Antibody Fv designs against an HPr domain-containing protein from Eubacteriales

Target sequence: MSKKELVVGTSLVERPIAMLVQTAGRYASELHLQMDNKNINLKSIMGVISIGNLVGHDVVISADGPDEEEALEAIVEFLS

Starting heavy and light chains, each numbered sequentially: VH: DVQLQESGPSLVKPSQTLSLTCSVTGDSSTSDDWSWIRKFPGNRLEYMGYVDFDGEAYYNPSLKSRISITRDTSKNQYYLDLNSVTTEDTATYYCANDQFEYWGQGTLVTVSA VL: DIVLTQSPATLSVTPGNSVSLSCRASQSGYSIFHWYQQKSHESPRLLIKYASTRASGIPSRFSGSGSGTDFTLSINSVETEDFGMYFCQQLPSNNSTFGGGTKLEIK

Computed backbone of the complex, before any changes:
Amino acid sequence: MSKKELVVGTSLVERPIAMLVQTAGRYASELHLQMDNKNINLKSIMGVISIGNLVGHDVVISADGPDEEEALEAIVEFLS
Amino acid sequence: DVQLQESGPSLVKPSQTLSLTCSVTGDSSTSDDWSWIRKFPGNRLEYMGYVDFDGEAYYNPSLKSRISITRDTSKNQYYLDLNSVTTEDTATYYCANDQFEYWGQGTLVTVSA
Amino acid sequence: DIVLTQSPATLSVTPGNSVSLSCRASQSGYSIFHWYQQKSHESPRLLIKYASTRASGIPSRFSGSGSGTDFTLSINSVETEDFGMYFCQQLPSNNSTFGGGTKLEIK
Repeated sequence: MSKKELVVGTSLVERPIAMLVQTAGRYASELHLQMDNKNINLKSIMGVISIGNLVGHDVVISADGPDEEEALEAIVEFLS
Repeated sequence: DVQLQESGPSLVKPSQTLSLTCSVTGDSSTSDDWSWIRKFPGNRLEYMGYVDFDGEAYYNPSLKSRISITRDTSKNQYYLDLNSVTTEDTATYYCANDQFEYWGQGTLVTVSA
Repeated sequence: DIVLTQSPATLSVTPGNSVSLSCRASQSGYSIFHWYQQKSHESPRLLIKYASTRASGIPSRFSGSGSGTDFTLSINSVETEDFGMYFCQQLPSNNSTFGGGTKLEIK
């Protein structure tokens, strides 16, 4: 399992939240976003829609699986 | 690949609780979210809700007072309980994964006195 | 609530011809829009995800397009295996909504 803490950047302003789910779906690893007391499966369409505005929030991204390093890097880049 | 199978009674009496199980096998992950959908006579589909990785559930507002969706991670099973059923709850019930790519075969539940 | 209106309700076609199925949303705001095929006695099969991306294993004769409130599923050169029901789905905040379906039948 690999983890990364970050503050969600302004790149998300120009990208639909649906693209985050699509990006997560390209990887075999489990992908999760933790914000405050919420833990969201990034492959879950309903879950990702439910989190609302992420820009400026402190989050922890975790990846666990055969491609976890690539998956983590892709999600972190998406959110930067 | 992931395979899903719904199971439970095919006949339920009005005012009882409808209880169904979704069993997930194959290349599945215990952290995935799982949804329940039903199809009424006349081909109308209704999204019922899902249970997330942490066991928290989210429901269609039209069902919120009657529905419970839970999971047992150790068995890779996901449960639907629908309370106080009426004949209007007669439908084919499906479970599906978080990207709606894998669906169970469906189970017909008839609510009849 | 979002309402998806599919048209036509029934579409009769001779195999080999091409067709377009329409789904209109009462509100816009998301690109999370899926198309499904359901044949008699089968579960729904995901055809098109995110309005225009074919799901795994779906033949190239299926394509999706549209944005905002108007979405189209196109089937180029319909084959006999394509007959059945077609549903659209839009995933707005808090709810997933399905259209009423289009029945594709042999002419």

All structures and outcomes here are computer predictions, and none has been tested experimentally.

Design 1. Light Tyr50Gln, in CDR-L2, scores below the starting design. The replacement trades an aromatic ring for a flexible polar amide, but neither version settles on the target in a reliable way, so there are no contacts to explain the result. The starting sequence remains the working design.

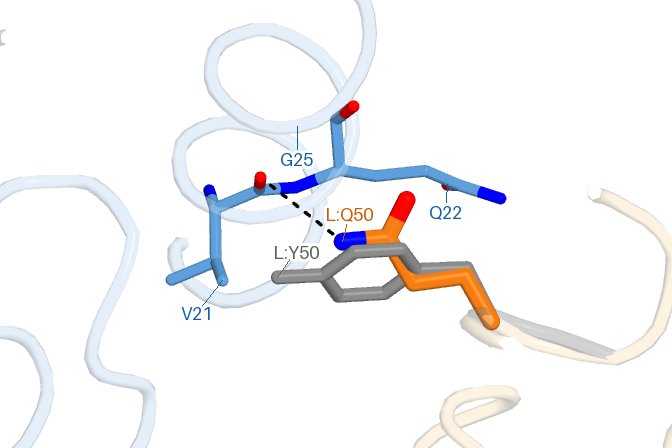
Light Tyr50Gln near target Val21, Gln22 and Gly25, with the old binder laid onto the new pose, the old side chain gray, the new one orange and target residues blue. Dashes in these pictures mark polar contacts in a single prediction; the text follows the consensus of the predictions, so the two can differ.

Design 2. Heavy Ser29Gly and Asp33Asn in CDR-H1, heavy Asp98His in CDR-H3 and light Tyr50Thr together give a predicted loss. The set removes negative charge and an aromatic ring, and adds backbone flexibility. The docking is still too uncertain to interpret, and none of these replacements is kept.

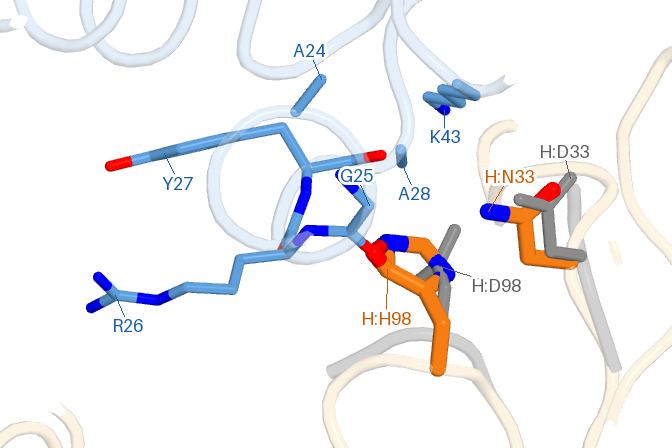
Heavy Asp98His and Asp33Asn with target residues Ala24 to Ala28 and Lys43, the old binder laid onto the new pose.

Design 3. Heavy Asp33Glu with heavy Gln99His, in CDR-H3, gives a predicted gain. Where there was no dependable pose, a defined interface now appears. Heavy Glu33 hydrogen bonds to Ser44 in a target loop, while heavy His99 hydrogen bonds to the backbone of target Lys43 and rests against Ile45 in the adjoining helix. Glutamate reaches one carbon farther than aspartate, and histidine offers both a polar group and a flat packing face. Either could matter, since they arrive together. This becomes the working design.

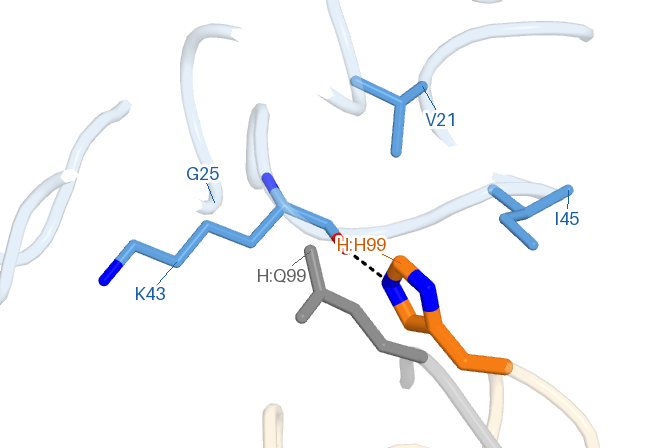
Heavy Gln99His with target Val21, Gly25, Lys43 and Ile45.

Design 4. With heavy Tyr50Gln, in CDR-H2, the model scores below the working design. Glutamine lies against target Met46, as the tyrosine did, so the visible cost is elsewhere. Heavy Phe53 leaves target His32, and heavy Asp98 loses its packing on target Ser44 and its hydrogen bond to the Ile45 backbone. In this background the ring may help position the surrounding loops, and the tyrosine stays.

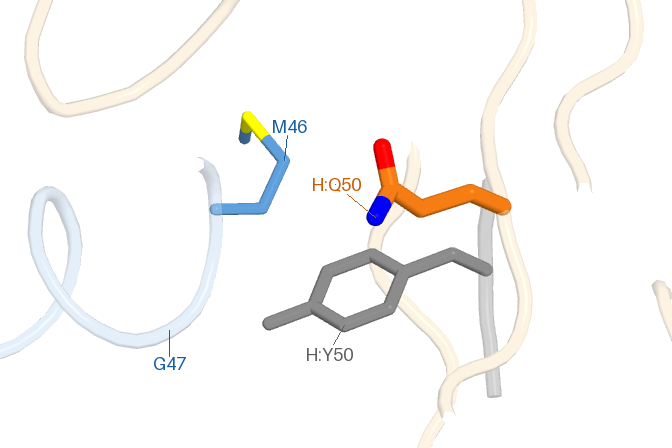
Heavy Tyr50Gln with target Met46 and Gly47.

Design 5. Heavy Asp54Gly, in CDR-H2, combined with light Tyr50Ala brings a large predicted loss. Heavy Asp54 only grazed target Asn39, whereas light Tyr50 lay against Ala18 and Gln22 on a target helix. With both side chains cut back, the model can no longer place the antibody reliably. Losing the ring's broad packing surface is a plausible cause, though the glycine could also loosen its loop. Both are dropped.

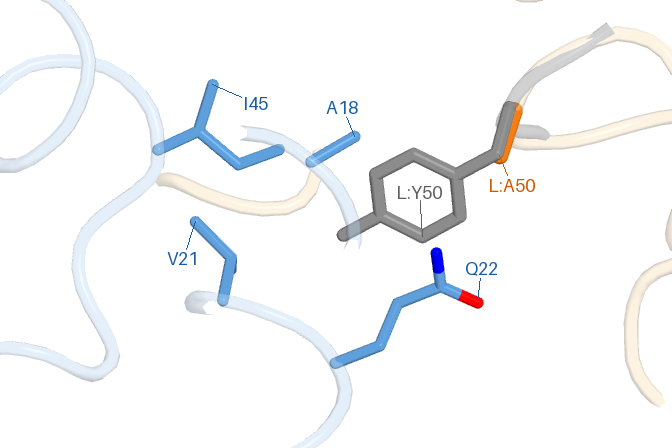
Light Tyr50Ala with target Ala18, Val21, Gln22 and Ile45, the variant laid onto the earlier design's pose.

Design 6. Heavy Ser31Asp, in CDR-H1, scores about level with the working design. The serine just brushed target Asn41. The aspartate hydrogen bonds to that residue through its own backbone and packs against target Glu30, while heavy Phe53 picks up target Ile40. However, the replacement also brings negative charges close together, which may cancel the benefit of the closer fit. It is not adopted here.

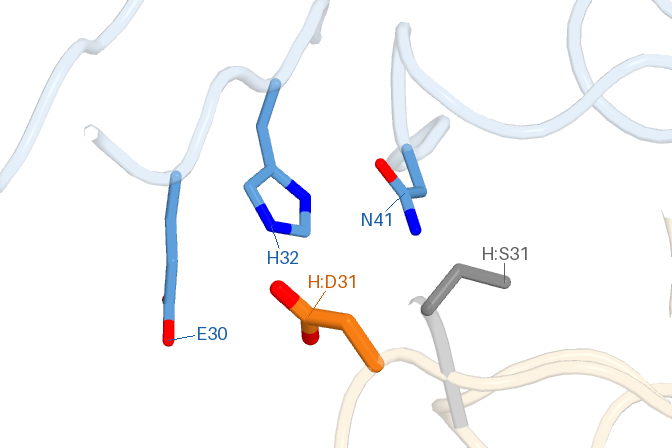
Heavy Ser31Asp with target Glu30, His32 and Asn41.

Design 7. A predicted gain follows light Pro92Thr, in CDR-L3. The position itself does little directly, going from a faint touch on target Ile49 to faint touches on Met46 and Ile49. Around it, though, heavy Phe100 now meets target Met46, light Ile32 meets target Ile17 and light Leu91 meets target Ile45, while heavy Asp98 comes away from target Ser44. Removing the proline's backbone constraint may let these nonpolar side chains settle onto the target's hydrophobic patch. Light Thr92 joins the working design.

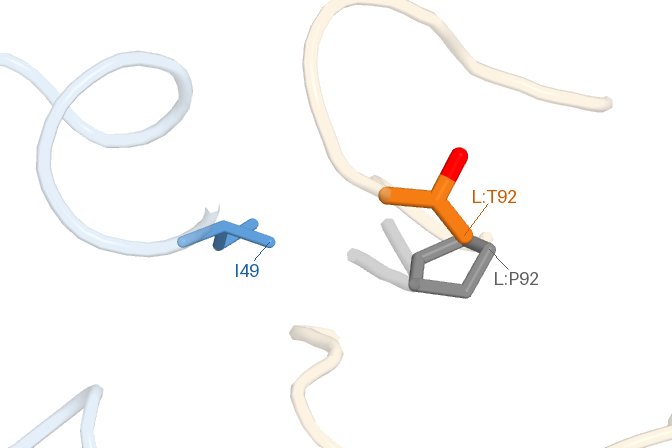
Light Pro92Thr with target Ile49.

Design 8. Heavy His99Glu scores far below the working design. The hydrogen bond to the target Lys43 backbone and the packing on Ile45 both disappear, leaving only a marginal contact with Lys43. Light Ile32 also loses target Ile17 and Ile49, and new hydrogen bonds from heavy Asp32 to target His32 and Asn41 do not compensate. A nearby lysine might seem to invite an acid, but no salt bridge forms. This site appears to favor a ring that can bond to backbone and cover an isoleucine, so the histidine stays.

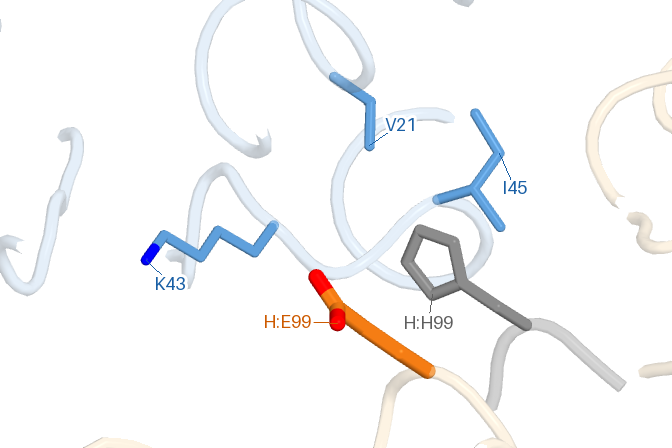
Heavy His99Glu with target Val21, Lys43 and Ile45.

Design 9. For light Ser31Tyr, in CDR-L1, the result is a predicted loss. The serine sat at the edge of target Ile17 and Ile49, but the larger tyrosine finds no lasting contact. Heavy Phe100 also slips off target Met46, and light Ile32 off target Ile45. The added bulk seems to disturb neighboring packing without supplying any of its own, and the serine is retained.

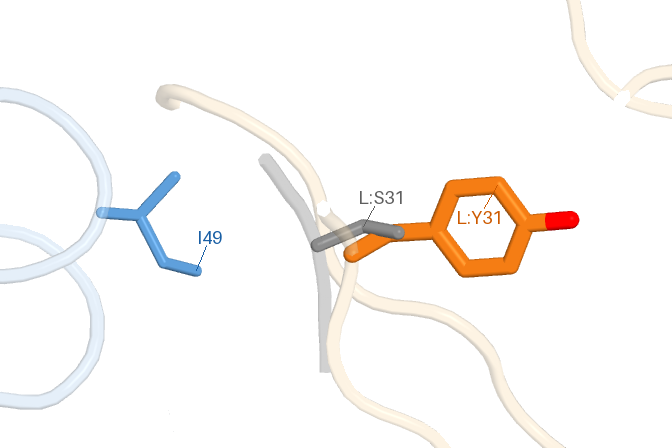
Light Ser31Tyr with target Ile49.

Design 10. Heavy Thr30Pro and Ser31Asp in CDR-H1, with light Ser96Ala in CDR-L3, score above the working design. Heavy position 31 keeps its backbone hydrogen bond to target Asn41 but shifts its packing from Lys43 and Ser44 to the strand residues Glu30 and His32. The aspartate also hydrogen bonds to target His32 and Asn41, despite the like charge on Glu30. Heavy position 30 has no stable target contact before or after, and light position 96 still only skims target Met46. Since the aspartate alone made no difference in design 6, the proline may be shaping the loop for it, although the other light chain changes since then could also contribute. All three are carried forward.

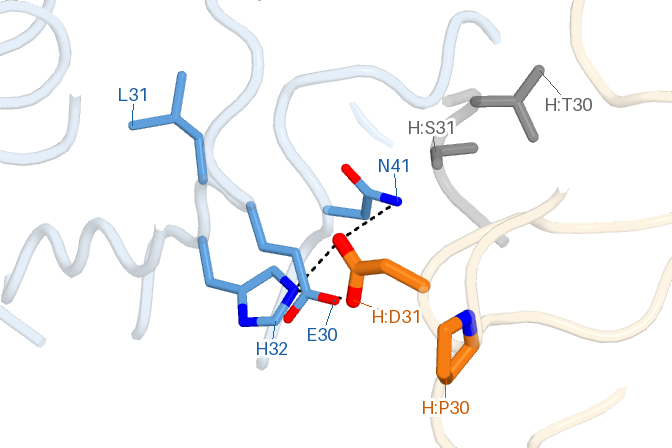
Heavy Ser31Asp and Thr30Pro with target Glu30, Leu31, His32 and Asn41, the old binder laid onto the new pose.

Design 11. Heavy Asp31Leu, heavy Glu33Tyr and light Tyr30Ser, in CDR-L1, leave the prediction essentially unchanged. Heavy Leu31 keeps the packing and backbone bond, shedding both the charge conflict and the side-chain hydrogen bonds. Heavy Tyr33 gives up the bond to target Ser44 for one to the Asn41 backbone, and spreads over Asn41, Ser44 and Gly47. Light Ser30 loses the tyrosine's contact with target Ile17. Elsewhere, heavy Asp98 bonds to the target Met46 backbone, but heavy Phe53, heavy Phe100 and light Ser93 each lose packing. The trades appear to balance, and the working design stands.

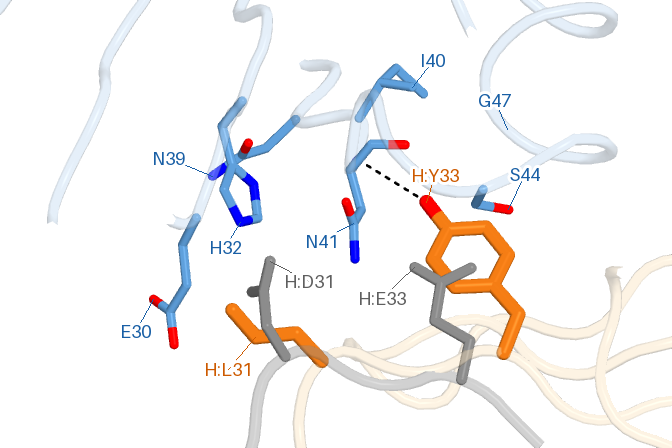
Heavy Asp31Leu and Glu33Tyr with target Glu30, His32, Asn39, Ile40, Asn41, Ser44 and Gly47.

Design 12. Heavy Tyr50Gln and Asp54Glu, together with light Ser93Pro and Asn95Thr in CDR-L3, produce a predicted gain. The longer heavy Glu54 packs against and hydrogen bonds to target Asn39, which the aspartate scarcely reached. Heavy Gln50 stays on target Met46, and light Thr95 remains at its fringe. Light Pro93 touches target Ser50 more lightly than the serine did, but the backbone of light Asn94 now hydrogen bonds to it. Heavy Tyr58 moves onto target Met46 and Ser50, while heavy Tyr47, heavy Phe100 and light Leu91 leave Met46. Heavy Tyr50Gln was unfavorable alone in design 4, so it either depends on context or is outweighed here. The set becomes the working design, with no single replacement credited.

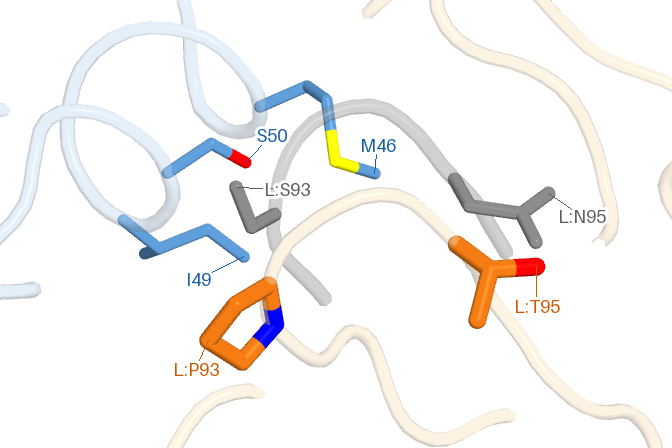
Light Ser93Pro and Asn95Thr with target Met46, Ile49 and Ser50.

Design 13. Heavy Glu33Met plus light Ser31Lys, Ile32Phe and Tyr50Met lands far below the working design. Light Phe32 adds target Ile17 and Ile49 to the isoleucine's contacts with Ala18 and Ile45. However, heavy Met33 packs on target Asn41 without the bond to Ser44, light Met50 abandons target Ala18 and Gln22 for Ile45, and light Lys31 makes no stable contact. Heavy His99 loses target Ile45, heavy Tyr58 loses target Met46, and light Asn94 loses its bond to target Ser50. Heavy Asp98 does bond to target Ser44, and CDR-L3 gains some packing, but the new contacts seem a poor exchange for the old ones. Nothing is kept.

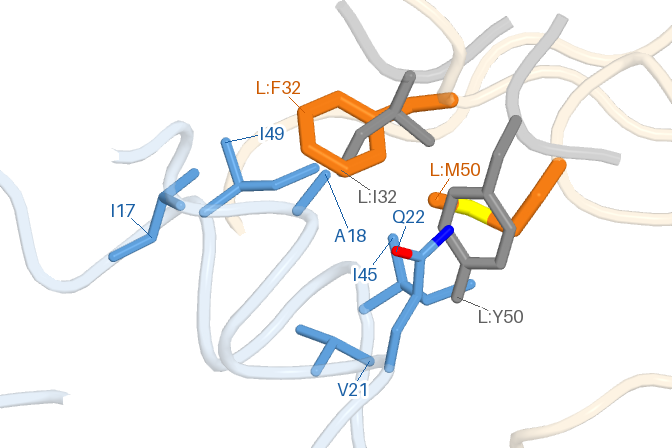
Light Ile32Phe and Tyr50Met with target Ile17, Ala18, Val21, Gln22, Ile45 and Ile49.

Design 14. The combination of heavy Phe53Tyr and Tyr58Asp in CDR-H2 with heavy Asp98Gln gives a large predicted loss. Heavy Tyr53 bonds to the target Asn39 backbone but no longer packs on Asn39 or Ile40, and heavy Glu54 loses its hold on Asn39. Heavy Asp58, short and charged, cannot replace the ring that covered target Met46 and Ser50. Heavy Gln50 also leaves Met46, though heavy Tyr47 returns to it and light Pro93 packs more closely. Heavy Gln98 turns a marginal contact into a bond with the target Lys43 backbone. The lost CDR-H2 contacts probably outweigh these additions, and the set is discarded.

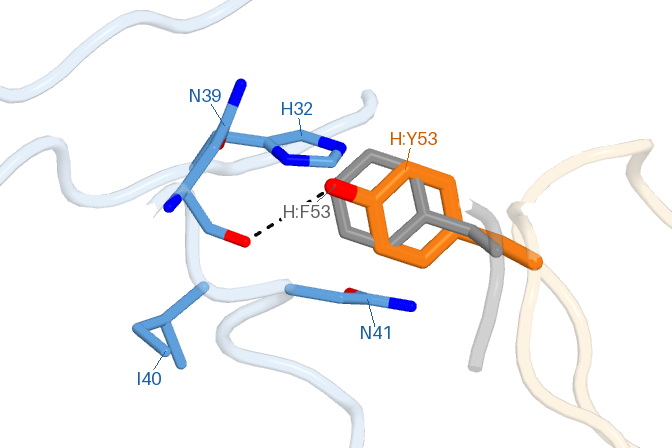
Heavy Phe53Tyr with target His32, Asn39, Ile40 and Asn41.

Design 15. Heavy Phe53Trp and His99Phe with light Tyr50Arg and Pro93Ala score far below the working design. No reliable pose remains, so any explanation is tentative. Tryptophan may be too large for the strand surface around target His32 and Asn39 to Asn41, phenylalanine cannot make the histidine's bond to the target Lys43 backbone, and arginine puts a charge where a ring lay on target Ala18 and Gln22. Light Pro93 had only glancing contacts to lose. None is adopted.

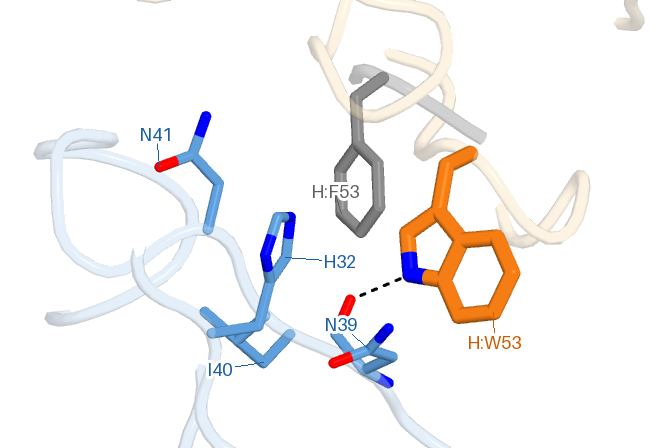
Heavy Phe53Trp with target His32, Asn39, Ile40 and Asn41.

The best overall is design 12, which scores far above the start and has a confidently predicted interface. It carries heavy Thr30Pro, Ser31Asp, Asp33Glu, Tyr50Gln, Asp54Glu and Gln99His, and light Pro92Thr, Ser93Pro, Asn95Thr and Ser96Ala.

Final sequences: VH: DVQLQESGPSLVKPSQTLSLTCSVTGDSSPDDEWSWIRKFPGNRLEYMGQVDFEGEAYYNPSLKSRISITRDTSKNQYYLDLNSVTTEDTATYYCANDHFEYWGQGTLVTVSA VL: DIVLTQSPATLSVTPGNSVSLSCRASQSGYSIFHWYQQKSHESPRLLIKYASTRASGIPSRFSGSGSGTDFTLSINSVETEDFGMYFCQQLTPNTATFGGGTKLEIK

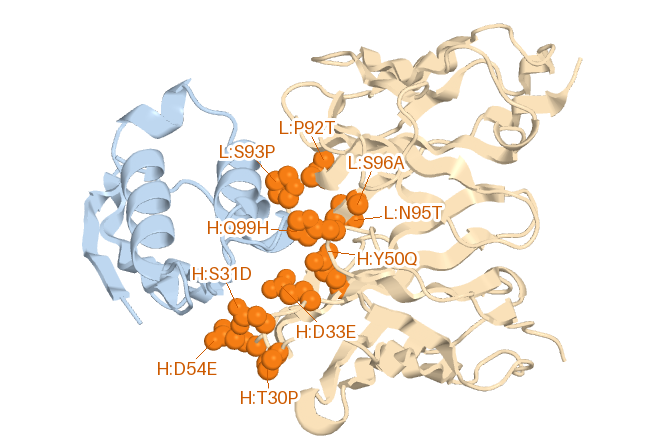
The whole final complex, with the target pale blue, the binder pale orange and side chains that differ from the start as orange spheres.

Against this target, the predictions favor nonpolar cover for the helices and hydrogen bonds along the neighboring loop and strands. The clearest preference is heavy His99, which bonds to the target Lys43 backbone and packs on Ile45. Light Ile32 and Leu91 add aliphatic packing on that same isoleucine. The favored aromatic side chains are light Tyr50 on target Ala18 and Gln22, heavy Tyr58 on target Met46 and Ser50, and heavy Phe53 across target His32 and Asn39 to Asn41, although the evidence for them comes mostly from combined replacements. Heavy Gln50 also lies on target Met46, and threonine is preferred to proline at light 92, probably for loop shape.

The polar contacts come from heavy Glu33 to target Ser44, heavy Glu54 to target Asn39, heavy Asp31 to target His32 and Asn41, and the light Asn94 backbone to target Ser50. Heavy 31 and 33 seem to have some latitude, since leucine and tyrosine there scored about level as part of one set. The predictions argue against an acid at heavy 99, a bulky side chain at light 31 and, less directly, giving up the rings at light 50 and heavy 58 or enlarging the one at heavy 53.